The target was a protein-tyrosine-phosphatase.

Target sequence: MLQLCKITDALLIGNARSACSDELIGREGVTLCVNVSKQQPFPSARVGTLRVPVYDDPNENLYKYFDRCADAVQDEAGRGGRTVVYCKNGRSRSATVCVAYLMKHRSLSLTDAFQEGGTVVQ

Starting nanobody, numbered sequentially along the chain: QVQLVESGGGLVQPGGSLRLSCAASGFTISEYIMGWYRQAPGKQRELVARFISEKYANYADSVKGRFTISGDNAKNTVYLQMNSLKPEDTAVYYCNAIRYLRGDGYTYYRYWGQGTQVTVSS

Predicted complex (target, then binder):
């Protein structure tokens, strides 16, 4: 089943198959795609793109991308847009980036951000 | 020279209809994310409708089912059909265009029209 899960009014999380559905992207009003993968595609729609080129590997260092991704999500929300963050399966990599955003821009503790970002990942 | 020119605003009774137009010049609307925003006195500017493609649109909850965004690429014009108007719809309505560049998540062209007044009252 294709779906994008809501983290905030302006932030969604999903897998690559769902994020590359032009129908779903359009219906959800996505304007920016943050792609946390080396090889997964972007949708063909005319949305903003940002690639975070990491493997699905627990040893990958995502810390160096957190500020850029979190700020991109916040800036997009500030201009009335909506961002989807995704990786191949929509689980650890994309959830980790969403947690970083929640901690930086929603002032959540690690525990609370993990519950919001982690509990919507499938 | 890029320009967005809104028209079609005016005074209308509750329950009435208006069709707003946004004529674009200096760029092709099919290359941009086109949208309508509104600002009532004393309030923040808010999204009304935006479409990523001609087929898929996103709407504010307060206007779903009553407003329809559409585009005519041959006339390079975007429309907002507004039905079942309510006093709460009173605002200046602005056309917006944004096109992302470079795949970096924050490099973009963005343009606003000058606005057209819609007033809904008895």
């Amino acid at each position: 089943m294709l779906q994008l899960c809501k983290i905030t009014d302006a932030l969604l999380i999903g897998n690559a198959r769902s994020a590359c559905s032009d129908e779903l992207i359009g219906r959800e009003g996505v304007t920016l795609c943050v792609n946390v993968s080396k090889q997964q595609p972007f949708p063909s729609a005319r949305v903003g793109t940002l690639r975070v080129p990491v493997y699905d590997d627990p040893n990958e260092n995502l810390y160096k991308y957190f500020d850029r991704c979190a700020d991109a999500v916040q800036d997009e929300a500030g201009r009335g847009g909506r961002t989807v963050v995704y990786c191949k399966n929509g689980r650890s990599r994309s959830a980790t980036v969403c947690v970083a955003y929640l901690m930086k821009h929603r002032s959540l503790s690690l525990t609370d951000a993990f519950q919001e970002g982690g509990t919507v990942v499938q | 020279q890029v320009q967005l020119v809104e028209s079609g605003g005016g005074l209308v009774q509750p329950g009435g209809s208006l069709r707003l137009s946004c004529a674009a010049s200096g760029f092709t609307i099919s290359e941009y994310i086109m949208g309508w925003y509104r600002q009532a006195p004393g309030k923040q500017r808010e999204l009304v409708a935006r479409f990523i493609s001609e087929k898929y649109a996103n709407y504010a909850d307060s206007v779903k089912g009553r407003f329809t965004i559409s585009g005519d690429n041959a006339k390079n014009t975007v429309y907002l059909q507004m039905n079942s108007l309510k006093p709460e719809d009173t605002a200046v309505y602005y056309c917006n265009a944004i096109r992302y560049l470079r795949g970096d998540g924050y490099t973009y062209y963005r343009y606003w029209g000058q606005g057209t007044q819609v007033t809904v009252s008895s």

All structures and binding outcomes here were predicted by a model, and none was measured in an assay.

## Round 1: Y100N

Y100N, in CDR3, was predicted to weaken binding. The tyrosine had packed against target V47, G48 and E76 and hydrogen-bonded to E76. The variant had no reliable pose, but asparagine probably lacked the reach and surface to do the same. The starting design remained the reference.

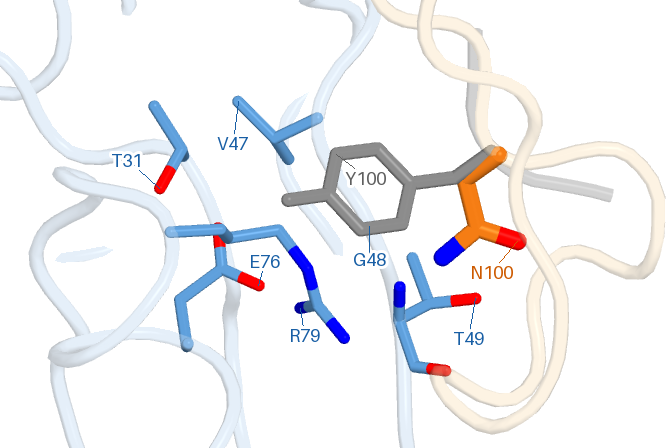
Y100N laid onto the reference pose near target V47, G48 and E76, with the old side chain gray, the new one orange and target residues blue. Throughout, dashed lines are the polar contacts of just the one model drawn; only those that persist from model to model count as bonds in the text.

## Round 2: Y56H

With Y56H in CDR2, the nanobody was predicted to bind more weakly. Y56 had rested on target D22, E23 and G26, at a helix. The smaller histidine may have covered this patch less well, though the model could not place the variant confidently. Y56 stayed.

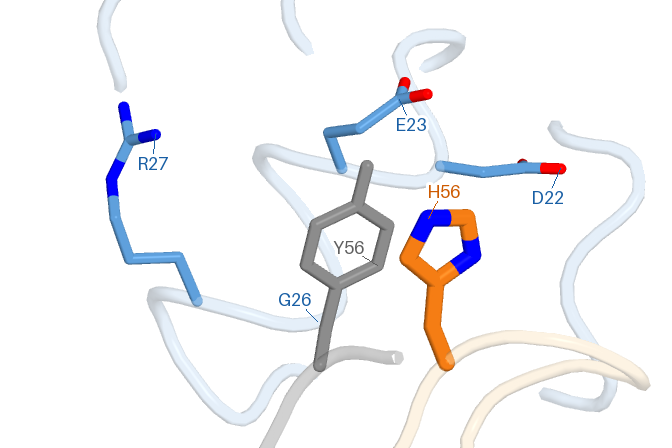
Y56H beside target D22, E23, G26 and R27.

## Round 3: F51Y

The CDR2 substitution F51Y was predicted to weaken binding and was dropped. Binder F51 had no consistent contact with the target, and the variant's pose was uncertain, so contacts did not explain the loss.

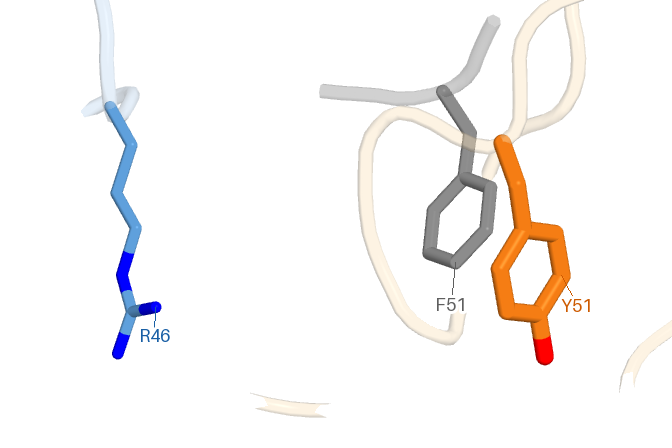
F51Y with target R46.

## Round 4: D104E

D104E, in CDR3, was predicted to strengthen binding and became the reference. Aspartate had only grazed target T49 and L50. Glutamate, one methylene longer, packed against target R51, formed a salt bridge with it and paired with it backbone to backbone.

Binder Y106 also gained packing on target L32 and L50 and a backbone hydrogen bond with T49. Better seating of CDR3 along this strand apparently outweighed the loss of binder R50's hydrogen bonds to target G29 and G80, and of Y56's packing on target D22.

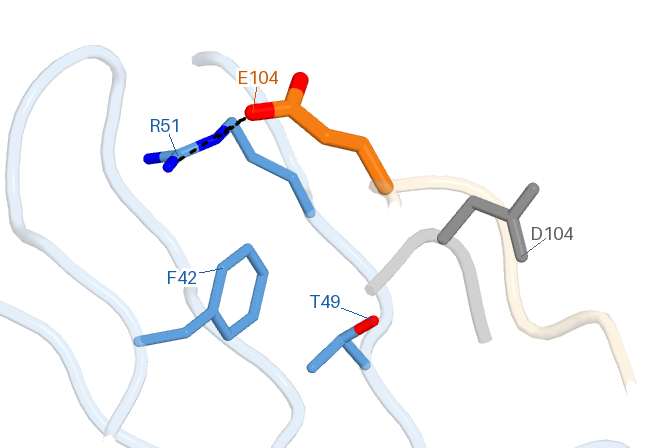
D104E near target F42, T49 and R51, with the old binder laid onto the new pose.

## Round 5: G103R and Y108V

Together, G103R and Y108V in CDR3 were predicted to weaken binding greatly. The backbone of G103 had hydrogen-bonded to target T49, and Y108 had packed on target R79. No dependable pose emerged. Arginine may have crowded the loop, or valine may have been too short to cover R79, but the effects could not be separated. Neither was kept.

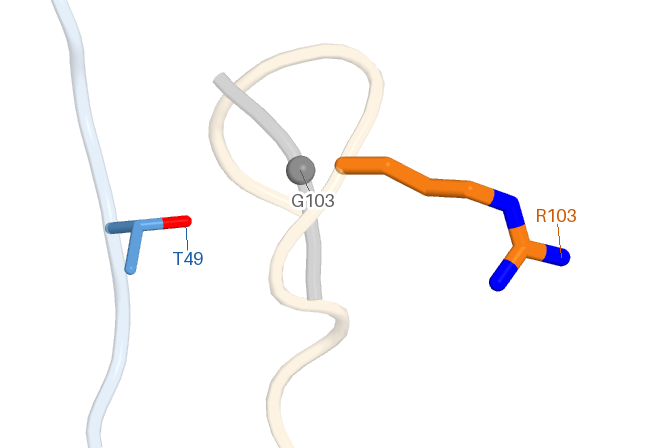
G103R beside target T49.

## Round 6: G103D

The G103D variant was predicted to bind more tightly and became the reference. Glycine's backbone hydrogen bond to target T49 was lost, and aspartate only brushed that residue. However, binder E104 and G105 gained backbone hydrogen bonds to T49, and framework Y37 packed on target R79. The benefit therefore seemed to come from a resettled loop.

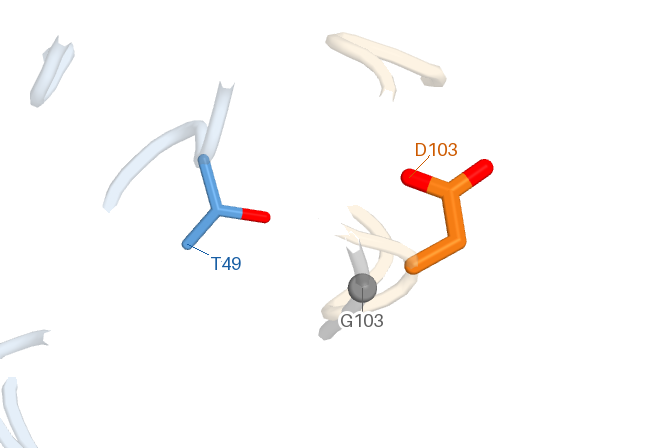
G103D beside target T49.

## Round 7: I98W

I98W, near the base of CDR3, was predicted to weaken binding sharply. Isoleucine had packed against target R79, while the tryptophan variant could not be placed reliably. The bulky indole may not have fitted there, and I98 was retained.

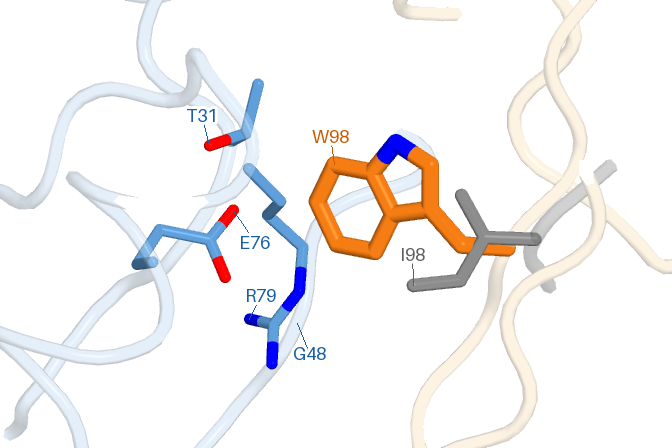
I98W among target T31, G48, E76 and R79.

## Round 8: G105F

G105F left predicted binding essentially unchanged. Phenylalanine preserved glycine's backbone hydrogen bonds with target T49 and R68 and added packing on R68. This CDR3 position evidently had room for a ring, but seemed to contribute mainly through its backbone. The reference kept glycine.

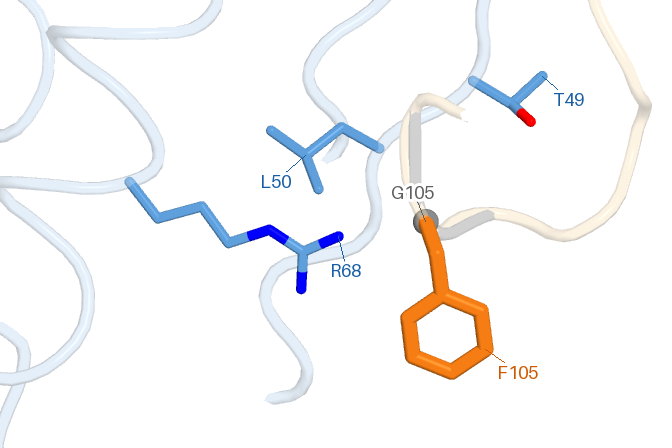
G105F near target T49, L50 and R68.

## Round 9: E104D

After E104D, which restored the original aspartate, the nanobody was predicted to bind far more weakly. E104 had packed on target F42 and R51, formed a salt bridge with R51, and made backbone hydrogen bonds to T49 and R51. The variant's pose was unresolved. Since the charge was unchanged, aspartate's shorter geometry, now next to binder D103, probably suited the loop poorly. E104 stayed.

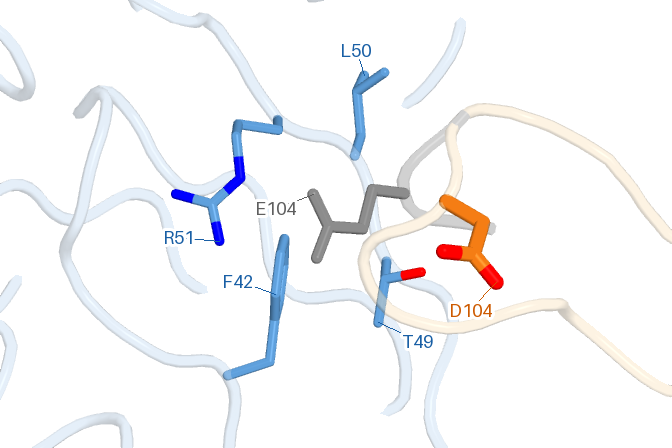
E104D laid onto the reference pose near target F42, T49, L50 and R51.

## Round 10: Y100W

Y100W was predicted to weaken binding severely and was discarded. No trustworthy pose replaced tyrosine's packing on target V47, G48 and E76. Tryptophan remained aromatic, but was wider and lacked the hydroxyl suited to bonding with E76, suggesting that a ring alone was insufficient.

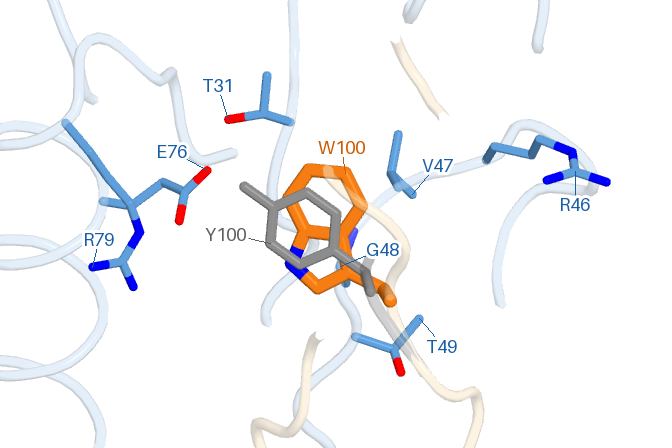
Y100W near target V47, G48, E76 and R79.

## Round 11: Y106F

For Y106F, in CDR3, binding was predicted to be much weaker. Y106 had lain between the target's strands and a helix, packing on L32, L50, A72, D75 and E76. It had hydrogen-bonded to target D75, E76 and R79 and paired with the T49 backbone. The variant had no credible pose. Only the hydroxyl had been removed, which suggested that its polar contacts anchored the ring. Y106 was kept.

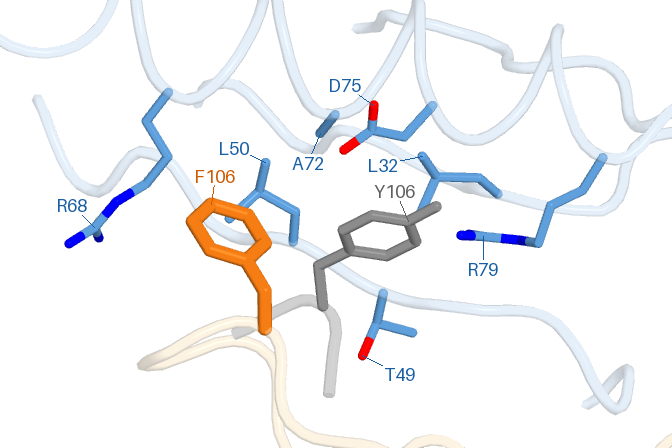
Y106F among target L32, L50, A72, D75 and R79.

## Round 12: I52Y and Y106M

Combining I52Y in CDR2 with Y106M was predicted to weaken binding markedly, and both were dropped. Binder I52 had packed on target G29 and T31. Tyrosine instead covered G26, G29 and V30 and hydrogen-bonded to the G29 and V30 backbones. M106 still packed on target L32, L50 and A72, but lost Y106's hydrogen bonds and its packing on D75 and E76.

Elsewhere, binder R50 regained its bonds to target G29 and G80 but lost a salt bridge with E76. Binder Y56 returned to target D22, and Y37 left target R79. The missing hydroxyl at 106 was a plausible cause, as in round 11, though I52Y was never tested alone.

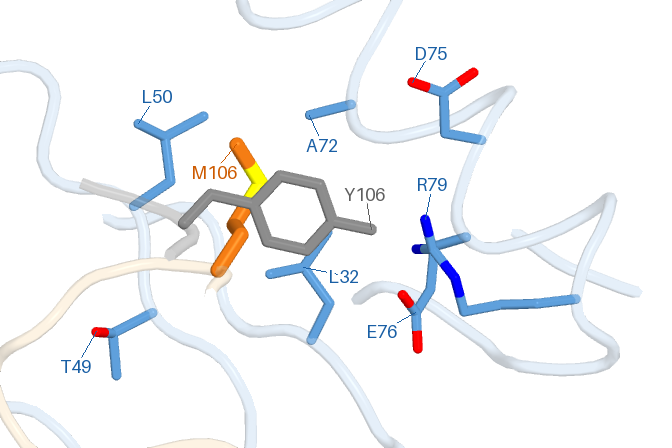
Y106M among target L32, L50, A72, D75 and E76.

## Round 13: Y100L

With Y100L, the nanobody was predicted to bind far more weakly, so tyrosine stayed. The variant could not be positioned with confidence. Leucine offered hydrophobic surface for target V47 and G48, but no side-chain hydrogen bond to E76. Alongside asparagine and tryptophan, it suggested that the site needed tyrosine's flat ring and hydroxyl together.

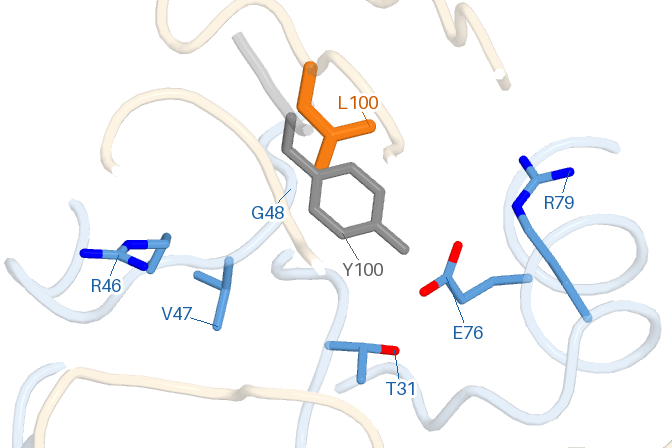
Y100L near target V47, G48, E76 and R79.

## Round 14: E104W

E104W was predicted to weaken binding substantially and was not retained. Tryptophan still packed on target F42 and R51 and paired with the R51 backbone, but the salt bridge and the backbone hydrogen bond to target T49 disappeared. Binder R50 left its like-charged neighbor, target R79, and binder N58 lost a hydrogen bond to target G80. The added bulk may have disturbed the loop's fit along the strand.

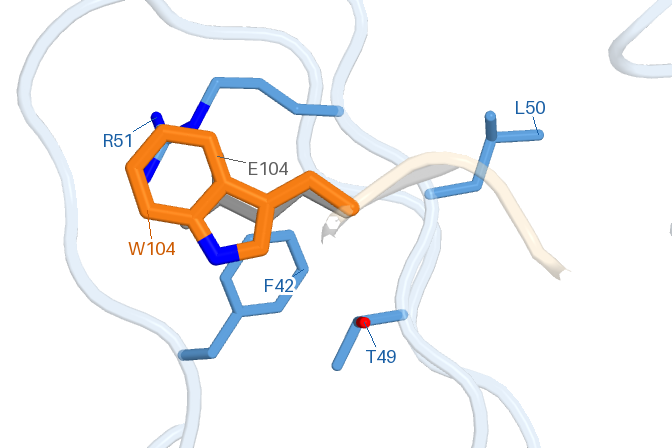
E104W near target F42, T49, L50 and R51.

## Round 15: E104G and R110D

E104G with R110D, both in CDR3, was predicted to strengthen binding, giving a new reference. Glycine gave up the salt bridge and side-chain packing but kept the backbone hydrogen bonds to target T49 and R51. R110 had sat close to the similarly charged target R79, which D110 only grazed. Binder R50 also no longer crowded R79, while N58 lost its bond to target G80.

Relief of charge repulsion, loop flexibility or both may have helped, but neither substitution was tested alone. The salt bridge was evidently dispensable in this combination.

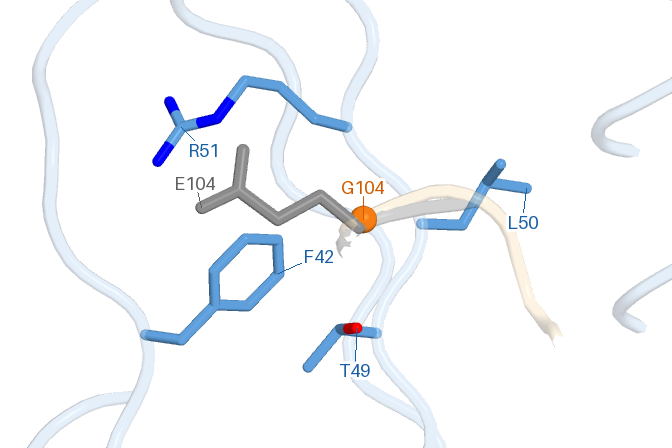
E104G near target F42, T49, L50 and R51.

## Final design

The round 15 design was the best overall. It differed from the start by G103D, D104G and R110D, and was predicted to bind far more tightly, with a confidently modelled interface.

Final sequence: QVQLVESGGGLVQPGGSLRLSCAASGFTISEYIMGWYRQAPGKQRELVARFISEKYANYADSVKGRFTISGDNAKNTVYLQMNSLKPEDTAVYYCNAIRYLRDGGYTYYDYWGQGTQVTVSS

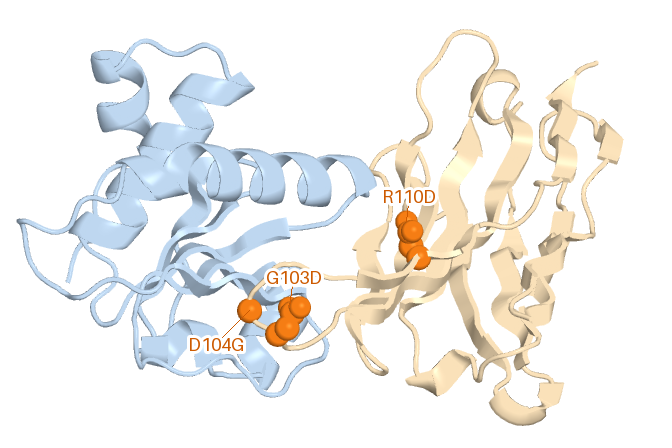
The final complex, with the target pale blue, the binder pale orange and side chains that differ from the start as orange spheres.

## What the predictions favored

The predictions favored a CDR3 whose backbone at 104 and 105 paired with the target strand at T49 and R51, anchored by tyrosines at 100 and 106. Binder Y100 covered target V47 and G48 and bonded to E76. Binder Y106 packed on target L32, L50 and A72 and bonded to D75 and E76. In CDR2, tyrosine was preferred over histidine at 56, against target E23, G26 and R27.

Within the loop, aspartate was favored over glycine at 103, and 105 accepted glycine or phenylalanine. Position 104 did well with glutamate, or with glycine alongside D110. Target R79 was covered by binder Y37, I98 and Y108, and the best design had no positive charge at nearby 110.

The changes to avoid were replacing tyrosine at 100 or 106, adding bulk at 98, putting aspartate or tryptophan at 104, and F51Y. Extra packing alone did not ensure tighter predicted binding, which more often went with preserving the backbone pairing and the tyrosine hydrogen bonds.